Designing a minibinder against bacteriohemerythrin

The target is bacteriohemerythrin from Accumulibacter sp.: MELYVAGQLPEALLVGVPDIDQQHEEIFNRISLLKAQCLESGFAAVEGFADVLELFAQHFATEQMLAEEAAIDFGEHASIHQDTLRILYKALSDALAGDQDVYSLLRYAEYWFERHIGEDDRLFASALSAANGRHTSQQRRPLSSSFSAHA

The starting design is this minibinder: SILEELEEVMKALFNVFKDLEDPEILIKKLKKIKKMAKKVYKKSGDKDLKKAIKLVKKLIKKVKNGEGSPEDYEAMVYEIVEVLFKALRKQ

Folding the sequences together gives this model.
């Protein structure tokens, strides 16, 4: 597994939807920072992992909202989100009890998120771009520079 | 329930990452995980769980033979976790 370089997503991880790419970048940057803090201090902050899970939840909610606005079938994708969060919140609970290594959870979250982007989010981003193109061309006036957010 | 038992297998898997450089401890934990997973497989018959058990066996053999690095073992644990996750989603 190739380590993500903090500060910018590699081109292979960009899905072409700016709001989604920004959230992906924020999440990887946060994980990278927390991993570095764990290695530097020997400190494994359970609160840091909880923050990552909150960022996941916020990102997943954004994708759900975009899917609903674009009338994209999001059922399987949403099911992956829900099941992943359930498993990771269980792991957070175990970490709070002292039964789980937080650094390892951060590494797993990074691994999972990278694969999720390449497998699920890339397909979703393609569907969003296609839907927005169709909605723009079907709007009451042709807009040459932007997609409308008034939906 | 089968879901709760699978979650305990997952928890045990997450706790092997700190032992990747200690083959004796790693093998001991993986054998326990294999036993736990087989017990759940007898109840569920889930094909992904069967695959996870085969991967655990493969990892145990690799560690016993001194083959691979801790990074190789970590990658295999990630694969086992992902396959087990598929079994969990079916519950």
């Amino acid at each position: 597994m190739e380590l993500y370089v903090a500060g910018q997503l590699p081109e292979a991880l960009l899905v072409g939807v700016p709001d989604i790419d920004q959230q992906h970048e924020e999440i990887f940057n946060r994980i990278s920072l927390l991993k570095a803090q764990c290695l530097e201090s020997g400190f494994a902050a359970v609160e840091g992992f909880a923050d990552v899970l909150e960022l996941f939840a916020q990102h997943f909610a954004t994708e759900q909202m975009l899917a609903e606005e674009a009338a994209i079938d999001f059922g399987e994708h949403a099911s992956i989100h829900q099941d992943t969060l359930r498993i990771l919140y269980k792991a957070l609970s175990d970490a709070l009890a002292g039964d789980q290594d937080v650094y390892s959870l951060l590494r797993y979250a990074e691994y999972w998120f990278e694969r999720h982007i390449g497998e699920d989010d890339r397909l979703f981003a393609s569907a969003l771009s296609a839907a927005n193109g169709r909605h723009t061309s079907q709007q009451r006036r042709p807009l040459s520079s932007s997609f409308s957010a008034h939906a | 329930s089968i879901l709760e038992e699978l979650e305990e297998v997952m928890k045990a898997l997450f706790n092997v990452f700190k032992d990747l450089e200690d083959p004796e401890i790693l093998i001991k934990k993986l054998k326990k995980i294999k036993k736990m997973a087989k017990k759940v497989y007898k109840k569920s018959g889930d094909k992904d769980l069967k695959k996870a058990i085969k991967l655990v066996k493969k990892l145990i053999k690799k560690v016993k033979n001194g083959e691979g690095s801790p990074e190789d073992y970590e990658a295999m644990v990630y694969e086992i976790v992902e396959v087990l996750f598929k079994a969990l989603r079916k519950q």

All structures and outcomes here are a model's predictions, with no experimental check behind them.

What do V40T and V77K, in the binder's second and fourth helices, do to the starting design? The predicted chance of binding stays about the same, so neither is kept. Neither position holds steady contact with the target before or after.

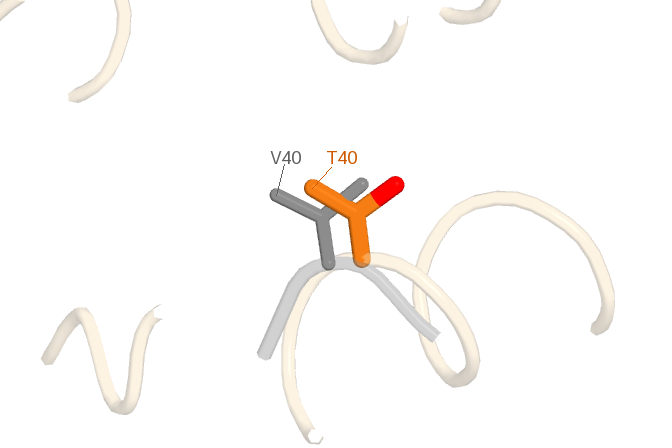
V40T has no target residue near enough to draw; close-ups show old side chains in gray, new ones in orange and target residues in blue. The close-ups each come from a single predicted structure, whose polar contacts are dashed; the discussion ignores those that don't recur across predictions.

How does F14V, in the binder's first helix, fare? It brings a large predicted loss and is dropped. F14 rests against the target's Q100, L105 and Y108, and with valine the model cannot place the binder confidently. The smaller side chain may leave this patch underfilled.

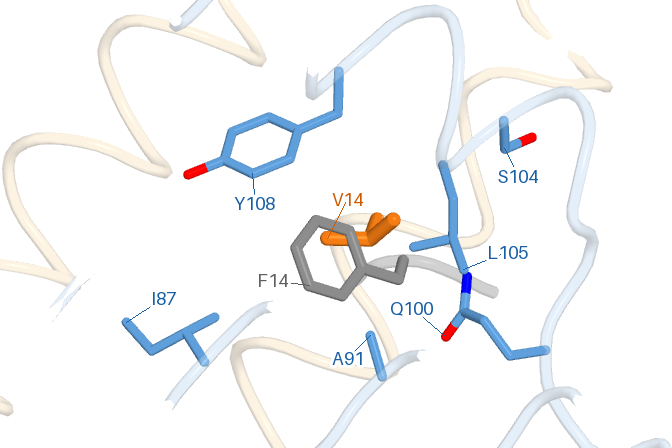
F14V is shown with the target's Q100, L105 and Y108.

What about F17Y in the first helix with Y78N in the fourth? The pair is more likely to bind, by the model, and becomes the working design. Y17 keeps the contact with the target's S104 and adds Y108, while N78 gives up Y108 but stays against Y111. Contact with Y108 thus passes between helices, though neither substitution can be credited alone.

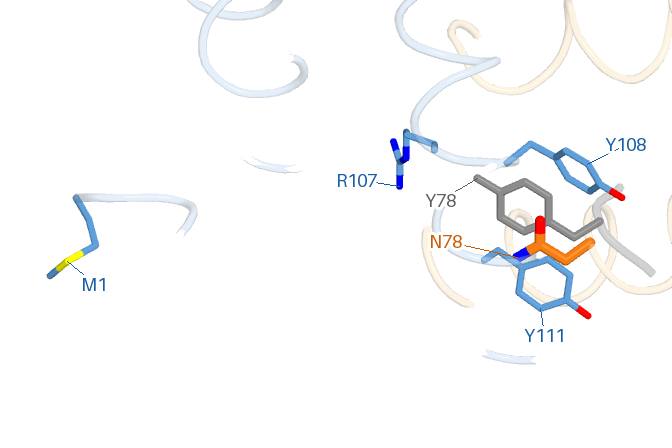
Y78N appears beside the target's R107, Y108 and Y111.

What does F14V do in this new setting? The result is a predicted loss, and F14 stays. Here phenylalanine touches the target's I87, A91, L105 and Y108, with a backbone hydrogen bond to Q100. Valine retains only L105 and Y108, suggesting that the ring's reach matters in this design.

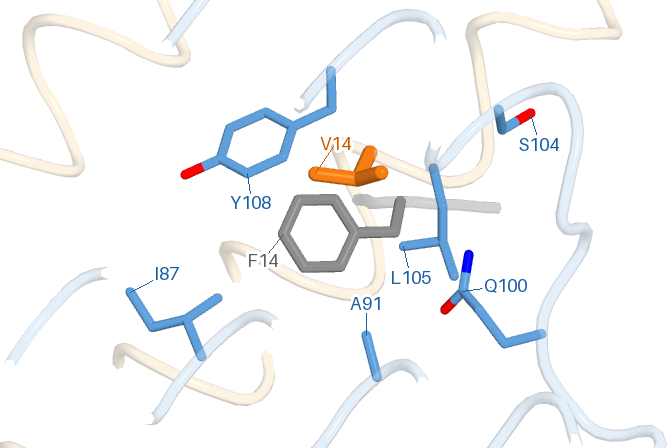
F14V is shown among the target's I87, A91, L105 and Y108.

How do F14S and the fourth-helix substitution R89Y work out? The design is far less likely to bind, by the model, and both are discarded. No reliable binding arrangement emerges. Serine removes a hydrophobic ring, while tyrosine cannot reproduce R89's salt bridges to the target's E76 and D83. Either could be responsible.

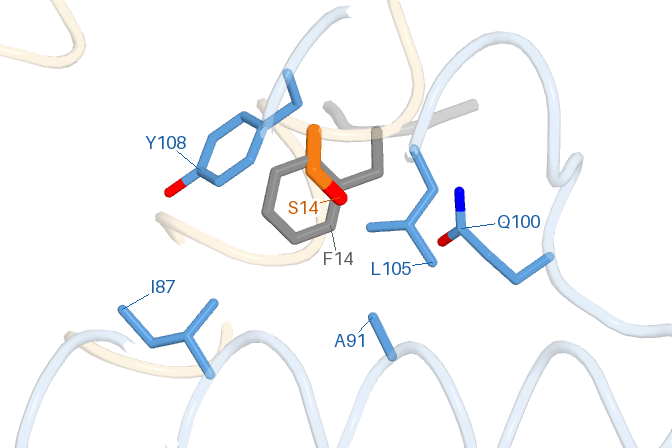
F14S sits near the target's I87, L105 and Y108.

And F14L combined with Y17F? This step is a predicted loss, so the working design stands. L14 keeps the target's Q100 and Y108 but loses I87, A91 and L105, and F17 keeps S104 but loses Y108. Thinner packing at both positions is a plausible cause.

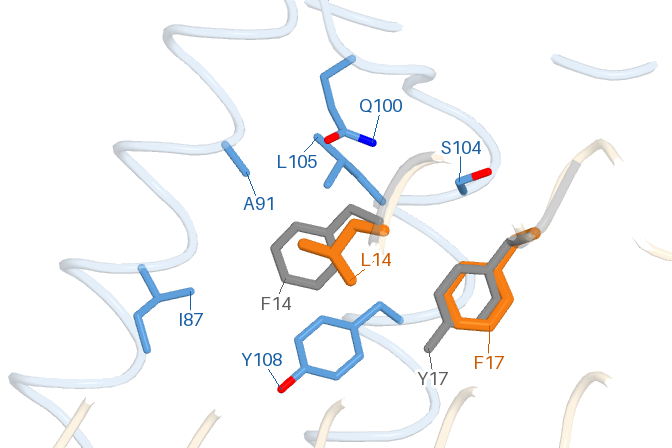
F14L and Y17F are drawn with the target's I87, S104, L105 and Y108.

What happens with E7I and K18Y, both in the first helix? The model predicts a large loss, and neither carries forward. E7 had formed a salt bridge with the target's R86, and K18 had lain against D101. Both charges are gone, but the variant's placement is too uncertain to show which matters.

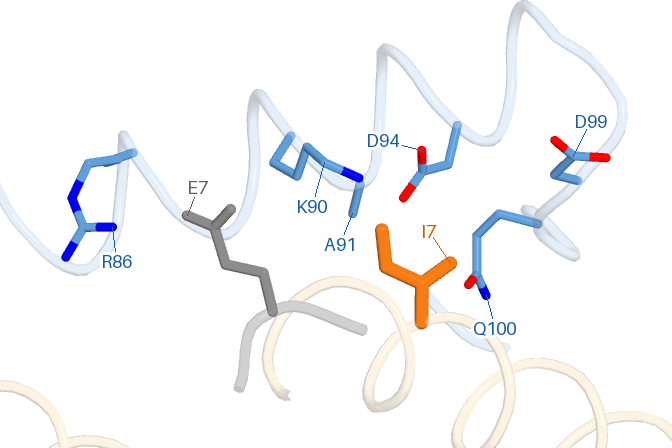
E7I, overlaid on the earlier design's pose, is shown near the target's R86 and K90.

What comes of pairing Y17F with I33V in the second helix? The design is less likely to bind, by the model, and is set aside. Position 33 has no steady target contact either way. F17 again loses the target's Y108, and the binder's F14 trades I87 for Q100. The tyrosine hydroxyl may help here, though I33V could also affect the binder's fold.

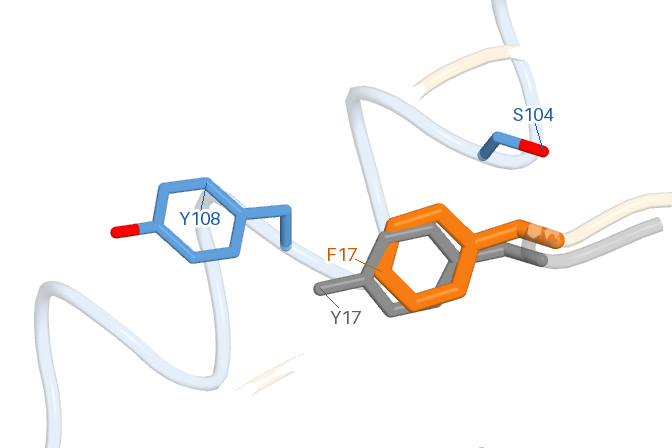
Y17F appears with the target's S104 and Y108.

How does the binder respond to E7T with F85L in the fourth helix? A large predicted loss rules the pair out. The model finds no dependable placement. Threonine cannot form the salt bridge to the target's R86, and leucine offers less surface than the ring that covered D83, T84 and I87, so there are two suspects.

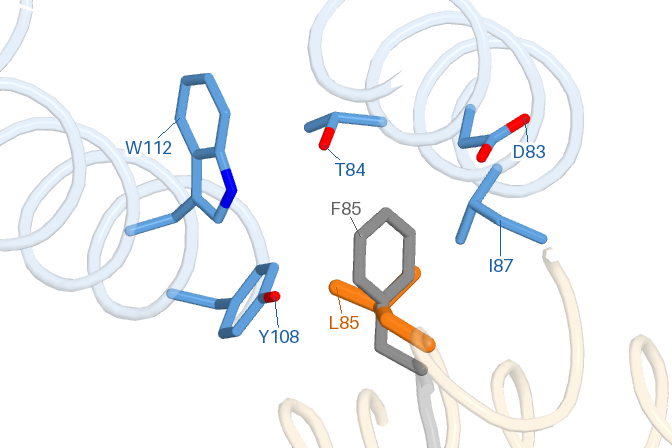
F85L is drawn beside the target's D83, T84 and I87.

What if the fourth helix takes E74Q and R89Q? It makes the design much less likely to bind, by the model, and both are rejected. Q74 turns a salt bridge with the target's R107 into a hydrogen bond. Q89 merely grazes I80 and D83, whereas arginine bridged to E76 and D83 and hydrogen-bonded to S79. The lost charge pairing probably explains the result, though the two shares cannot be separated.

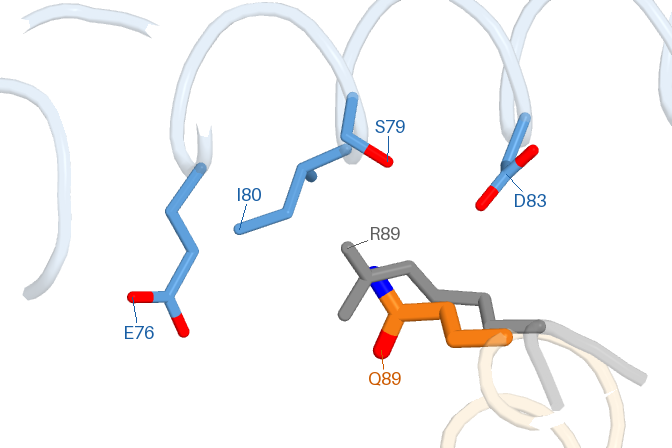
R89Q is shown with the target's E76, S79, I80 and D83.

What does E7R do alone? It gives a predicted loss, and glutamate stays. The salt bridge with the target's R86 gives way to two positive charges close together, and the binder's K11 loses its bridge to D99. A preference for an acid at position 7 would fit this and both earlier substitutions there.

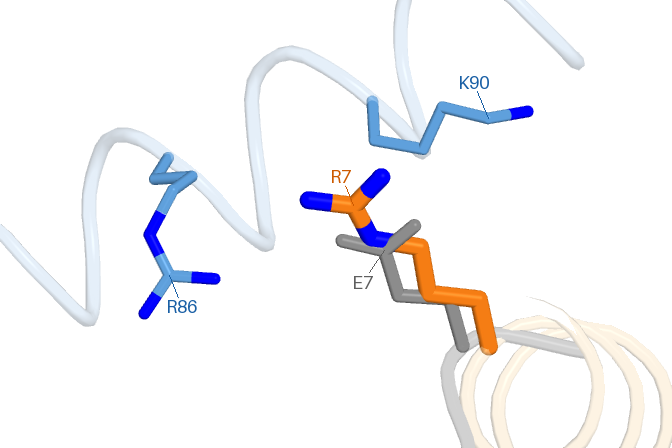
E7R lies near the target's R86 and K90.

How about K11L, a turn along the same helix? The model predicts a gain, and leucine joins the working design. Lysine lay against the target's D94 and D99, forming a salt bridge with the latter. Leucine instead nestles against I87, K90 and A91, and the binder's E7 gains a bridge to K90. Burying nonpolar surface seems to outweigh both the old charge pair and the contacts that the binder's F85 and L88 lose with I87.

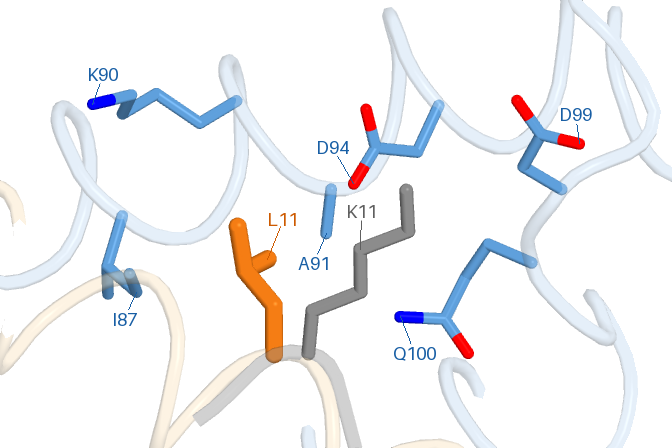
K11L is drawn among the target's I87, K90, A91, D94 and D99.

Does K18A make a difference? The predicted outcome is essentially unchanged, and lysine remains. Alanine still touches the target's D101 and keeps the backbone hydrogen bond to S104, so the long charged side chain appears to add little.

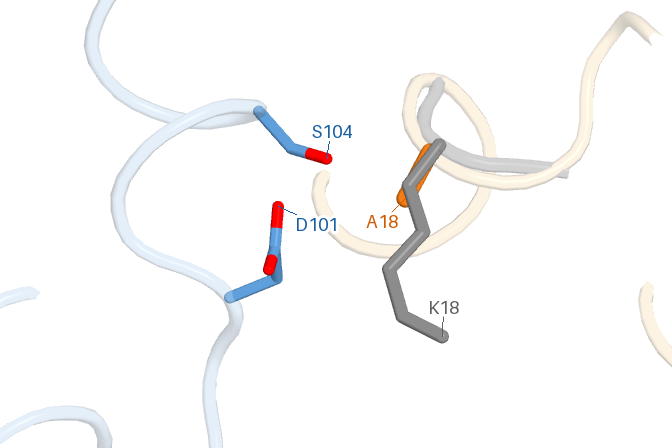
K18A is shown beside the target's D101 and S104.

What follows from N78F and F85N together? They produce a large predicted loss and are not kept. F78 adds the target's R107 to its Y111 contact, but N85 exchanges packing on D83 and T84 for a hydrogen bond to Y108. The binder's R89 also loses its bridge to E76, and Y17 loses Y108. Removing the ring at 85 may unsettle the helix, although N78F could contribute.

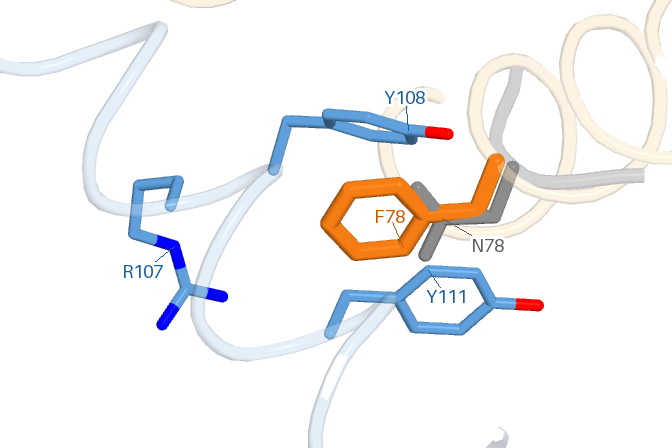
N78F appears with the target's R107, Y108 and Y111.

How does F14V fare alongside E82W in the fourth helix? This design is more likely to bind, by the model, and both substitutions enter the working design. Tryptophan surrenders a salt bridge to the target's R115 and a hydrogen bond to Y111, but lies against both and reaches W112, a surface well suited to a broad ring. V14 touches S104, L105 and Y108, leaving I87 and A91, which the binder's L11 already covers. Since F14V alone was a predicted loss earlier, W82 may compensate for it, or L11 may have made the phenylalanine dispensable.

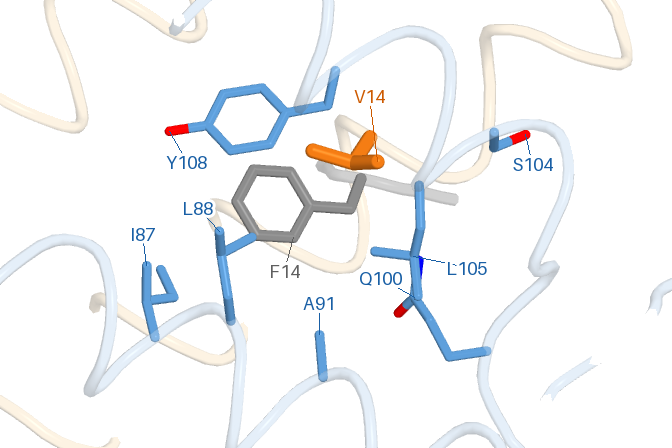
F14V is shown with the target's I87, A91, S104, L105 and Y108.

What do Y17F and N78Q do here? The design is about as likely to bind as before, by the model, and neither is adopted. F17 loses the target's Y108 and a backbone hydrogen bond involving R107, while Q78 stays on Y111 and gains a hydrogen bond to R107's backbone. These changes may offset each other.

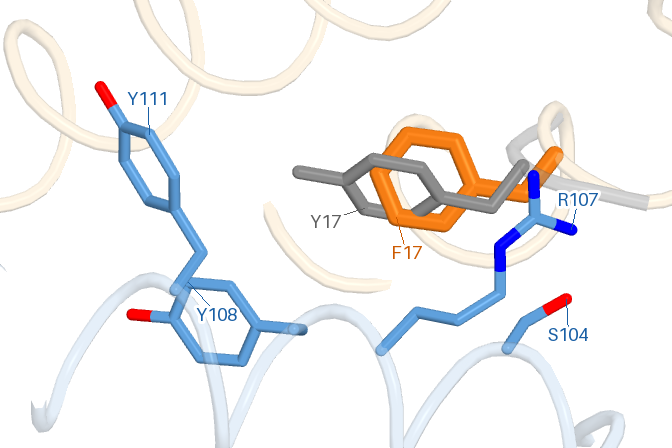
Y17F is drawn with the target's S104, R107, Y108 and Y111.

The best design overall carries K11L, F14V, F17Y, Y78N and E82W. It is a large predicted gain over the start, with a confidently modelled interface.

Its sequence is: SILEELEEVMLALVNVYKDLEDPEILIKKLKKIKKMAKKVYKKSGDKDLKKAIKLVKKLIKKVKNGEGSPEDYEAMVNEIVWVLFKALRKQ

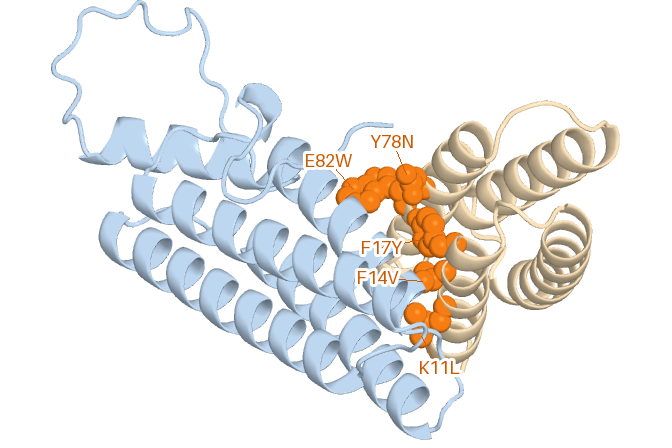
The final complex shows the target in pale blue, the binder in pale orange and the side chains that differ from the start as orange spheres.

For this target, the predictions favor a hydrophobic center carried by the binder's first and fourth helices. Leucine at 11 suits the target's I87 and A91, and position 14 needs a nonpolar side chain against L105 and Y108, with valine favored only in the company of L11 and W82. The favored designs also place tyrosine at 17 against Y108, asparagine at 78 against Y111, and aromatic rings at 82 and 85 around W112, though these positions were only changed in pairs.

Around that center, the predictions favor matched charges: the binder's E7 with the target's R86, E74 with R107, and R89 with E76 and D83. They argue against a positive charge at 7, against shrinking 14 on its own, and against combinations that remove R89 or the ring at 85. Binder positions 18, 40 and 77 appear tolerant of the substitutions tried.